The target was a polymerase beta nucleotidyltransferase domain-containing protein from the Bacteroidota/Chlorobiota group, or possibly one domain of it. Its site combined a largely hydrophobic helix face with a neighbouring strand and loops, and the binder was a 119-residue nanobody (VHH).

Target sequence: MDKIINIAINQYISLIKHSHKGIEKVILFGSYAKNNERQDSDIDIALIFDKLNENDKFDMQVQLMMLASKVDTRIEPHPFSKADYNSNTPFINEIKKTGIEIIA

Starting nanobody: EVQLVESGGGLVQAGGSLRLSCAASGFTFSDYSIYWYRQAPGKQRVVVASIKDDGKTYYSNSVKGRFTISRDNAKNTVYLQMNSLKPEDTAVYYCARFEYDDYGRYKHWGQGTQVTVSS

Folding the sequences together gives this model.
Amino acid sequence: MDKIINIAINQYISLIKHSHKGIEKVILFGSYAKNNERQDSDIDIALIFDKLNENDKFDMQVQLMMLASKVDTRIEPHPFSKADYNSNTPFINEIKKTGIEIIA
Amino acid sequence: EVQLVESGGGLVQAGGSLRLSCAASGFTFSDYSIYWYRQAPGKQRVVVASIKDDGKTYYSNSVKGRFTISRDNAKNTVYLQMNSLKPEDTAVYYCARFEYDDYGRYKHWGQGTQVTVSS
Repeated sequence: MDKIINIAINQYISLIKHSHKGIEKVILFGSYAKNNERQDSDIDIALIFDKLNENDKFDMQVQLMMLASKVDTRIEPHPFSKADYNSNTPFINEIKKTGIEIIA
Repeated sequence: EVQLVESGGGLVQAGGSLRLSCAASGFTFSDYSIYWYRQAPGKQRVVVASIKDDGKTYYSNSVKGRFTISRDNAKNTVYLQMNSLKPEDTAVYYCARFEYDDYGRYKHWGQGTQVTVSS
């Protein structure tokens, strides 16, 4: 993985952990996790929250996107609850199969 | 089919105002949150305002206090009132909604409307 992309991801994780509590896992997925990204590809980051109600997902999505714009506008955050991440949907299964957990 | 059609863009002097509209069709509009993004020349699209299905609003710091997002569910339309415009507000403005299914998250975009703010 590109060192510049890793720096952007780590800067973003630092910023979101300062702003928000209860982030249980951070997972890079999509084209950057599969090493088939293009120059303008989104940097897809799944954020697994210990507690995240459906009613709060819109607010969380907006806040995460606004923080991403301060670091790298290619960063595309995807907030999930723990219950979402424990589901068996094809989307979640793909994230689990191909994603790279980021330990910071 | 989901459609979002932006209108109301144009050329305006710094300090002026514009009102953008986003007409929606092909889905139950009142169930969805709507976002306004903008894309300045040579930049990526960034969110500037959003409105939840219940009317709750959010703004980026760059537009807070100058822009107002609103919705009219009877007309399936979202508005962006832009006041005190600055040259840095020059961009193509897009409305969008998100959809999740079991296979992913999808953004549905309009075609955009150009806003140009001259000094």

Numbering runs sequentially along each chain and does not follow an antibody scheme. All structures and binding effects described here were computed, and none was measured.

In the starting model, the nanobody's CDR1, CDR2 and framework covered the target helix bearing F58, V62 and M65, while CDR3 reached target E76, H78 and F91. Each round made one substitution in the template, meaning the best design so far, which was replaced only when a variant ranked better.

## Round 1: F98H

F98H, in CDR3, ranked about level with the template and was not kept. The phenylalanine had rested against target Q61 and M65, whereas histidine retained only M65. Packing of binder Q44 on target T73 and binder R105 on target H78 also disappeared, at no apparent net cost.

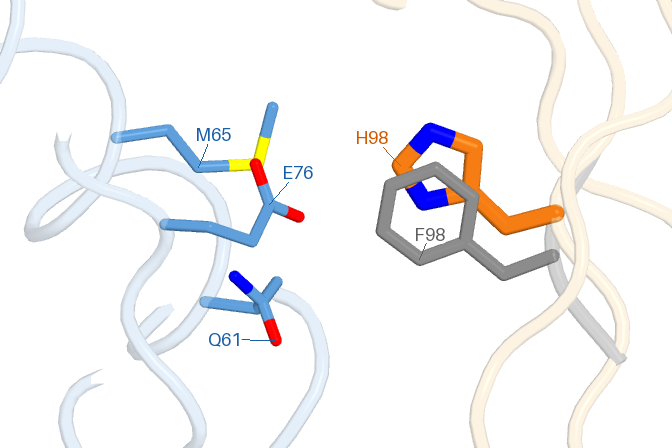
F98H, with the old side chain in gray, the new one in orange and target Q61, M65 and E76 in blue. Throughout, dashed lines are the polar contacts of just the one model drawn; the text counts only contacts that most of the models share.

## Round 2: S50M

The calculation disfavored S50M in CDR2, so serine stayed. It had only grazed target F58 and V62, and the methionine variant could not be placed reliably. A hydrophobic side chain might seem suited to those neighbours, but there was probably too little room for a long one.

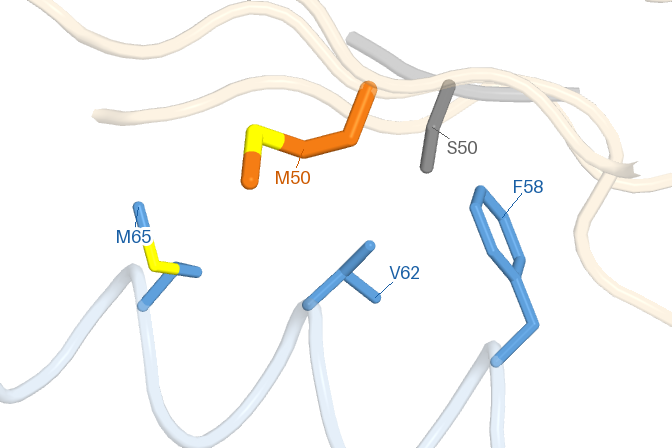
S50M, shown with target F58, V62 and M65.

## Round 3: R105Y

With R105Y in CDR3, the modelled interface improved, and this variant became the template. Arginine had formed a salt bridge with target E76 and hydrogen bonds to target Q61 and the P77 backbone, while lying against target H78. Tyrosine gave up the polar links and packed against both E76 and H78.

Nearby, binder Y100 gained a hydrogen bond to target H78 and contact with target F91, and binder K107 gained a salt bridge to target D42. Binder Q44 and F98 lost their packing on target T73 and Q61, respectively. The flat ring may have suited the strand surface and let the rest of CDR3 settle more closely.

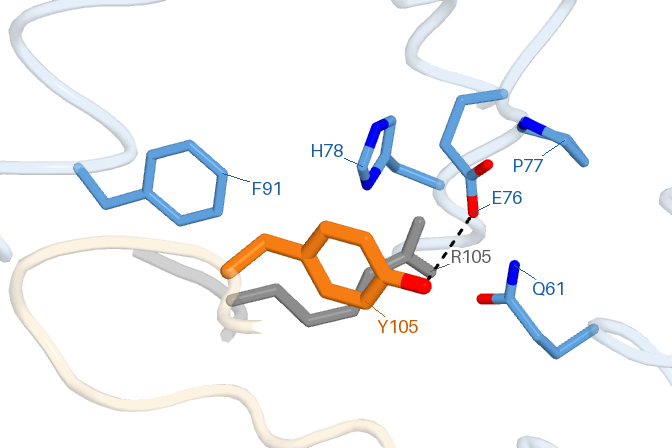
R105Y among target Q61, E76, P77, H78 and F91.

## Round 4: K52R

K52R in CDR2 left the ranking essentially unchanged, and the template kept its lysine. That lysine lay along target F58 and donated a hydrogen bond to the backbone of target N55. Arginine preserved the packing and exchanged the hydrogen bond for a salt bridge with target D59, apparently an even trade between two long, positively charged side chains.

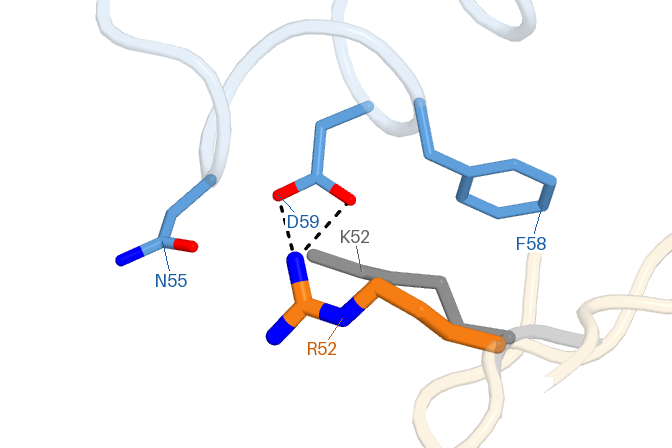
K52R beside target N55, F58 and D59.

## Round 5: Y59K

The CDR2 substitution Y59K scored on a par with the template and was set aside. Tyrosine and lysine alike made only glancing contact with target M66, suggesting a peripheral position. Elsewhere, binder Y105 picked up contact with target F91, and binder Q44 lost a hydrogen bond to the backbone of target R74.

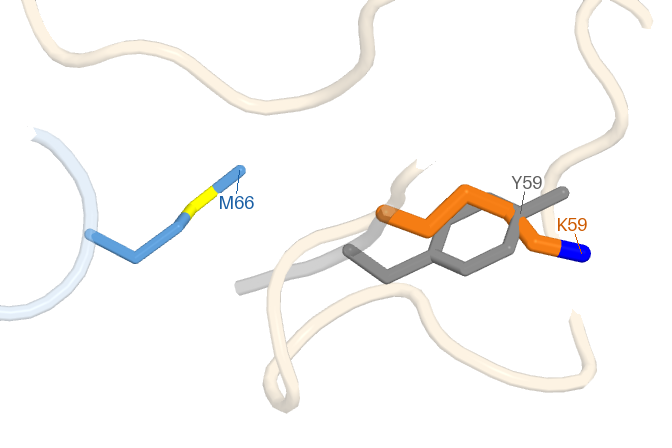
Y59K, shown with target M66.

## Round 6: G104L

G104L in CDR3 ranked far worse and was discarded. Glycine had scarcely reached target F91, yet leucine left the complex without a dependable predicted arrangement. Glycine permits backbone angles that other residues resist, so leucine may have distorted the loop or simply crowded it.

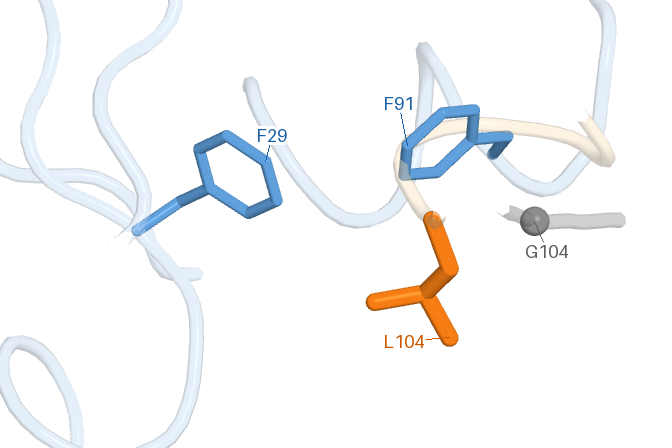
G104L laid onto the template's pose, with target F29 and F91.

## Round 7: K52N

The modelled interface deteriorated sharply with K52N, which was dropped. No trustworthy placement emerged to compare with lysine's contacts at target F58 and the N55 backbone. Asparagine can form hydrogen bonds, but it probably lacked the reach or the positive charge that suited this spot near the acidic target D59.

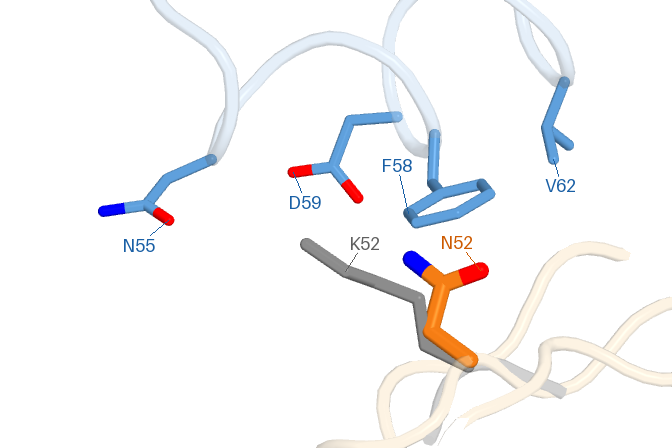
K52N superimposed on the template's pose, with target N55, F58, D59 and V62.

## Round 8: Y105F

Y105F scored below the template, so tyrosine remained. Phenylalanine still lay against target E76 and H78 and added target F91, while binder Y37 in the framework lost contact with target M65. Since only a hydroxyl had been removed, a ring with a polar tip seemed better suited to this partly polar patch.

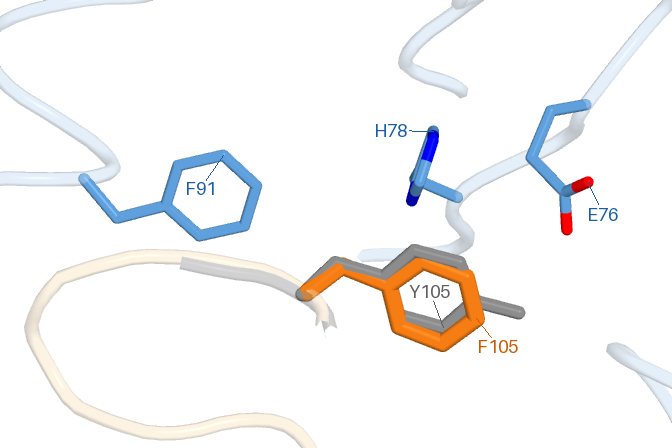
Y105F next to target E76, H78 and F91.

## Round 9: F98L

The calculation favored F98L, and it joined R105Y in the template. Leucine met target M65 as phenylalanine had. Binder Y105 gained packing on target F91, and binder Q44 lost a hydrogen bond to target T73. An aromatic ring was evidently unnecessary for contact with the methionine, and the more compact side chain may have eased the fit of CDR3.

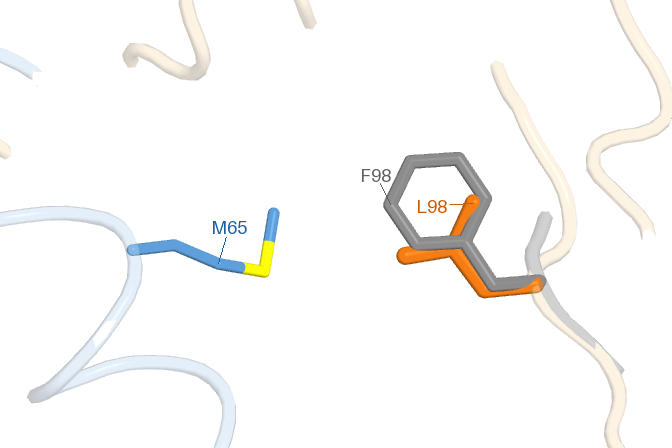
F98L beside target M65.

## Round 10: Y35M

Y35M, in CDR1, scored far below the template and was not retained. Tyrosine had spanned target F58, V62 and M65, on successive turns of the helix, whereas the variant had no reliably modelled binding position. Methionine is also hydrophobic, but its flexible chain probably could not replace a broad, rigid ring.

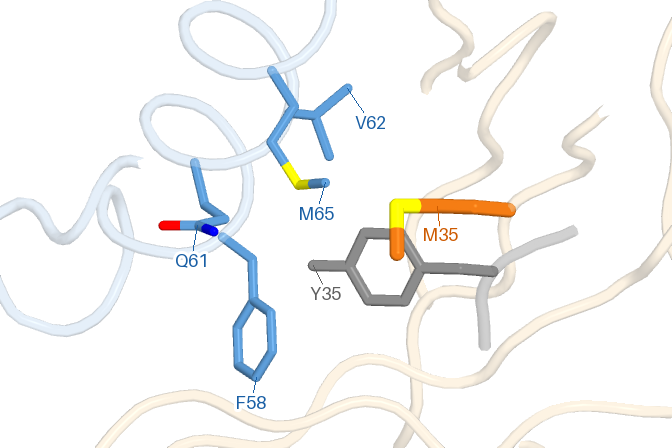
Y35M, shown with target F58, Q61, V62 and M65.

## Round 11: L98W

L98W ranked worse, leaving leucine in place. Tryptophan extended beyond target M65 to touch Q61, E76 and H78 as well. Binder Y105, however, lost its packing and hydrogen bond with target E76 and made both with target D44 instead, while binder S50 lost contact with target F58. The large indole appeared to gain its contacts by displacing a useful neighbour.

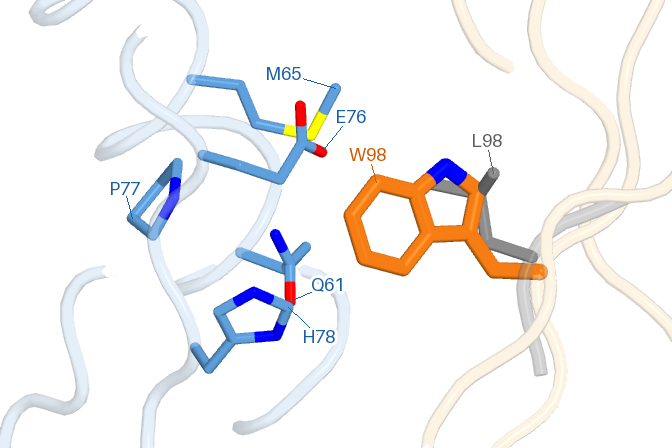
L98W among target Q61, M65, E76, P77 and H78.

## Round 12: S50M

S50M, now tried alongside the template's Y105 and L98, was strongly disfavored by the calculation and rejected. Serine sat directly against target F58 in this template, and methionine again produced no credible docked model. This supported the inference that the space next to the helix suited a small residue.

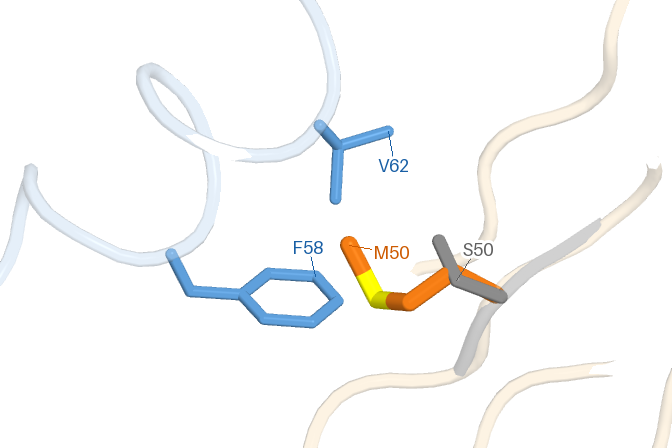
S50M overlaid on the template's pose, with target F58 and V62.

## Round 13: S33G

S33G in CDR1 scored above the template and was carried forward. Serine had packed against target F58, which glycine hardly touched, but binder K52 gained a salt bridge with target D59. Removing the side chain may have supplied the room or flexibility for that charge pair to form, outweighing the reduced direct contact.

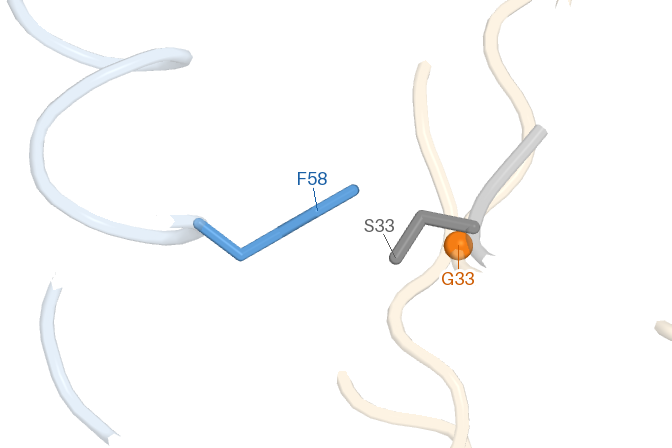
S33G next to target F58.

## Round 14: K52V

With K52V, the design ranked far worse, and lysine was retained. By now it linked the target's N55 backbone, F58 and D59, whereas the valine variant's placement was uncertain. A short, branched, nonpolar side chain can supply neither the hydrogen bond nor the salt bridge, which plausibly explained the drop.

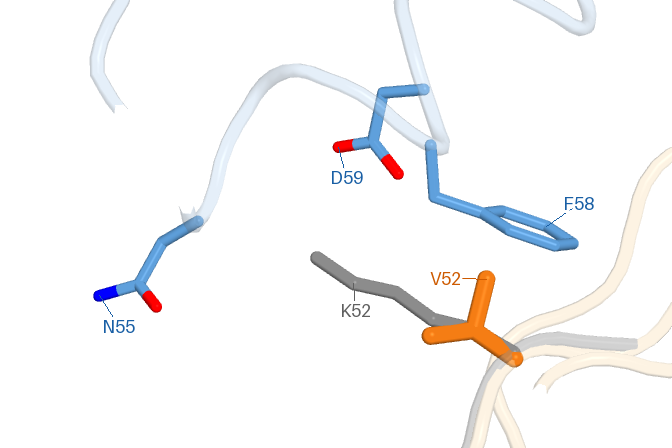
K52V laid onto the template's pose, with target N55, F58 and D59.

## Round 15: L98H

L98H improved the modelled interface and entered the template. Both side chains rested on target M65, and no contacts changed elsewhere, so the contacts did not explain the gain. Histidine had merely matched phenylalanine in round 1, before R105Y and S33G were present, which suggested that its value depended on the surrounding residues.

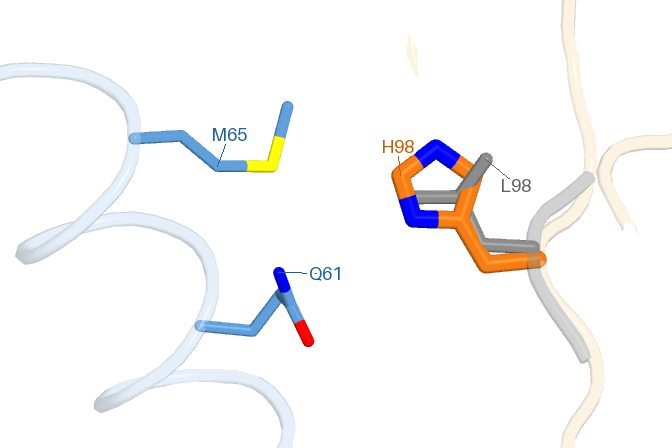
L98H beside target Q61 and M65.

## Round 16: D102S

The calculation was indifferent to D102S in CDR3, and the template stood. Serine, like aspartate, packed against target T89 and formed a backbone-to-backbone hydrogen bond with target F91. Such a bond requires no particular side chain, which probably made the negative charge dispensable.

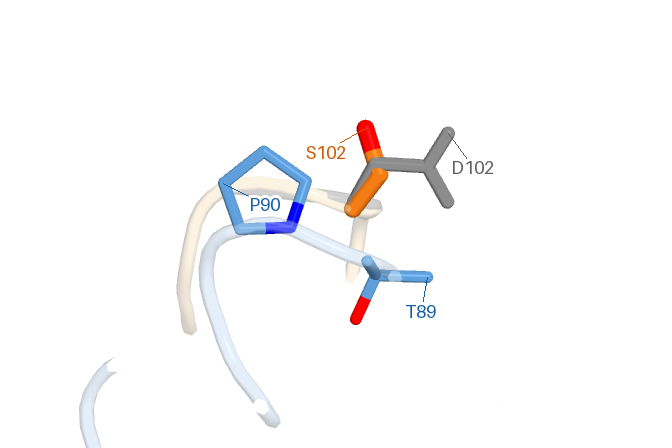
D102S, shown with target T89 and P90.

## Round 17: K52M

K52M scored far below the template and was discarded. Methionine kept lysine's packing on target F58 and D59 but lost the salt bridge to D59 and the hydrogen bond to the target N55 backbone. Binder Y35 and Y37 also came off target M65, and binder S50 shifted from target F58 to V62. Methionine approaches lysine in length, so the charged, hydrogen-bonding tip appeared to be the important feature.

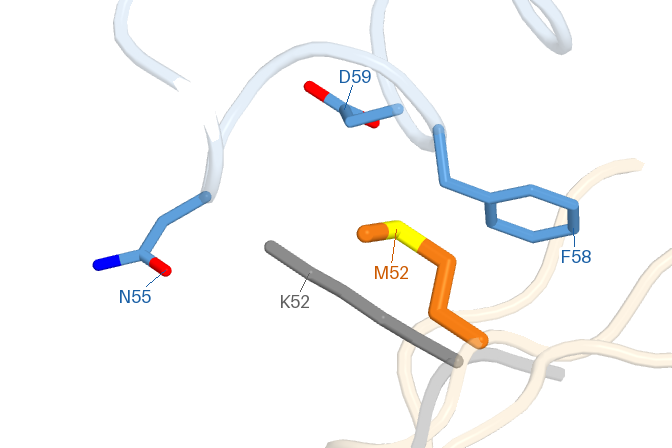
K52M next to target N55, F58 and D59.

## Round 18: Y35F

Y35F ranked about the same as the template and was not adopted. Phenylalanine covered target F58, V62 and M65 just as tyrosine had, and binder Y105 gained a hydrogen bond to target Q61. Taken with Y35M, this implied that the ring mattered here and the hydroxyl added little.

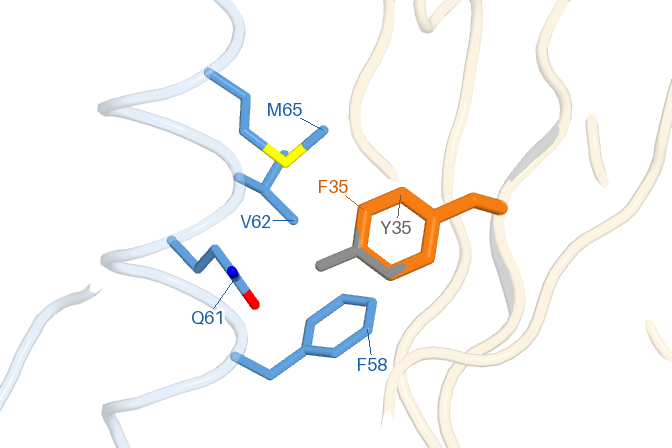
Y35F among target F58, Q61, V62 and M65.

## The final design

The best design was the template from round 15, carrying S33G+F98H+R105Y relative to the start. It ranked far better than the starting nanobody, and its interface was predicted with confidence.

Final sequence: EVQLVESGGGLVQAGGSLRLSCAASGFTFSDYGIYWYRQAPGKQRVVVASIKDDGKTYYSNSVKGRFTISRDNAKNTVYLQMNSLKPEDTAVYYCARHEYDDYGYYKHWGQGTQVTVSS

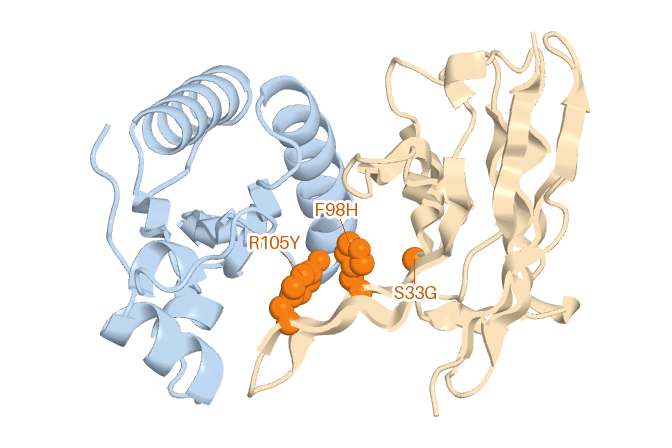
The whole final complex, with the target in pale blue, the binder in pale orange and the side chains that differ from the start as orange spheres.

## What the predictions favored

On the target helix, the predictions favored an aromatic ring, either tyrosine or phenylalanine, at binder position 35, lying across target F58, V62 and M65. Binder position 52 called for a long, positively charged side chain, lysine or arginine, near target F58 and D59. Binder Y37, V47, K56 and Y58 also engaged this helix, although they were never varied. Small residues suited the spots beside target F58, with glycine at binder position 33 and serine at 50.

In CDR3, tyrosine was preferred at 105, where it ultimately packed on target E76, H78 and F91 and hydrogen-bonded to E76. Position 98 did best with a medium-sized side chain against target M65, histidine in the final context. Binder Y100, Y103 and K107, all unvaried, and the backbone at 102 completed the modelled hold on the target strand and the stretch around F91.

The calculations argued against uncharged residues at binder position 52, replacing the ring at 35 with methionine, removing the hydroxyl at 105, placing tryptophan at 98, and adding bulk at 50 or 104, even where the existing residue made little contact.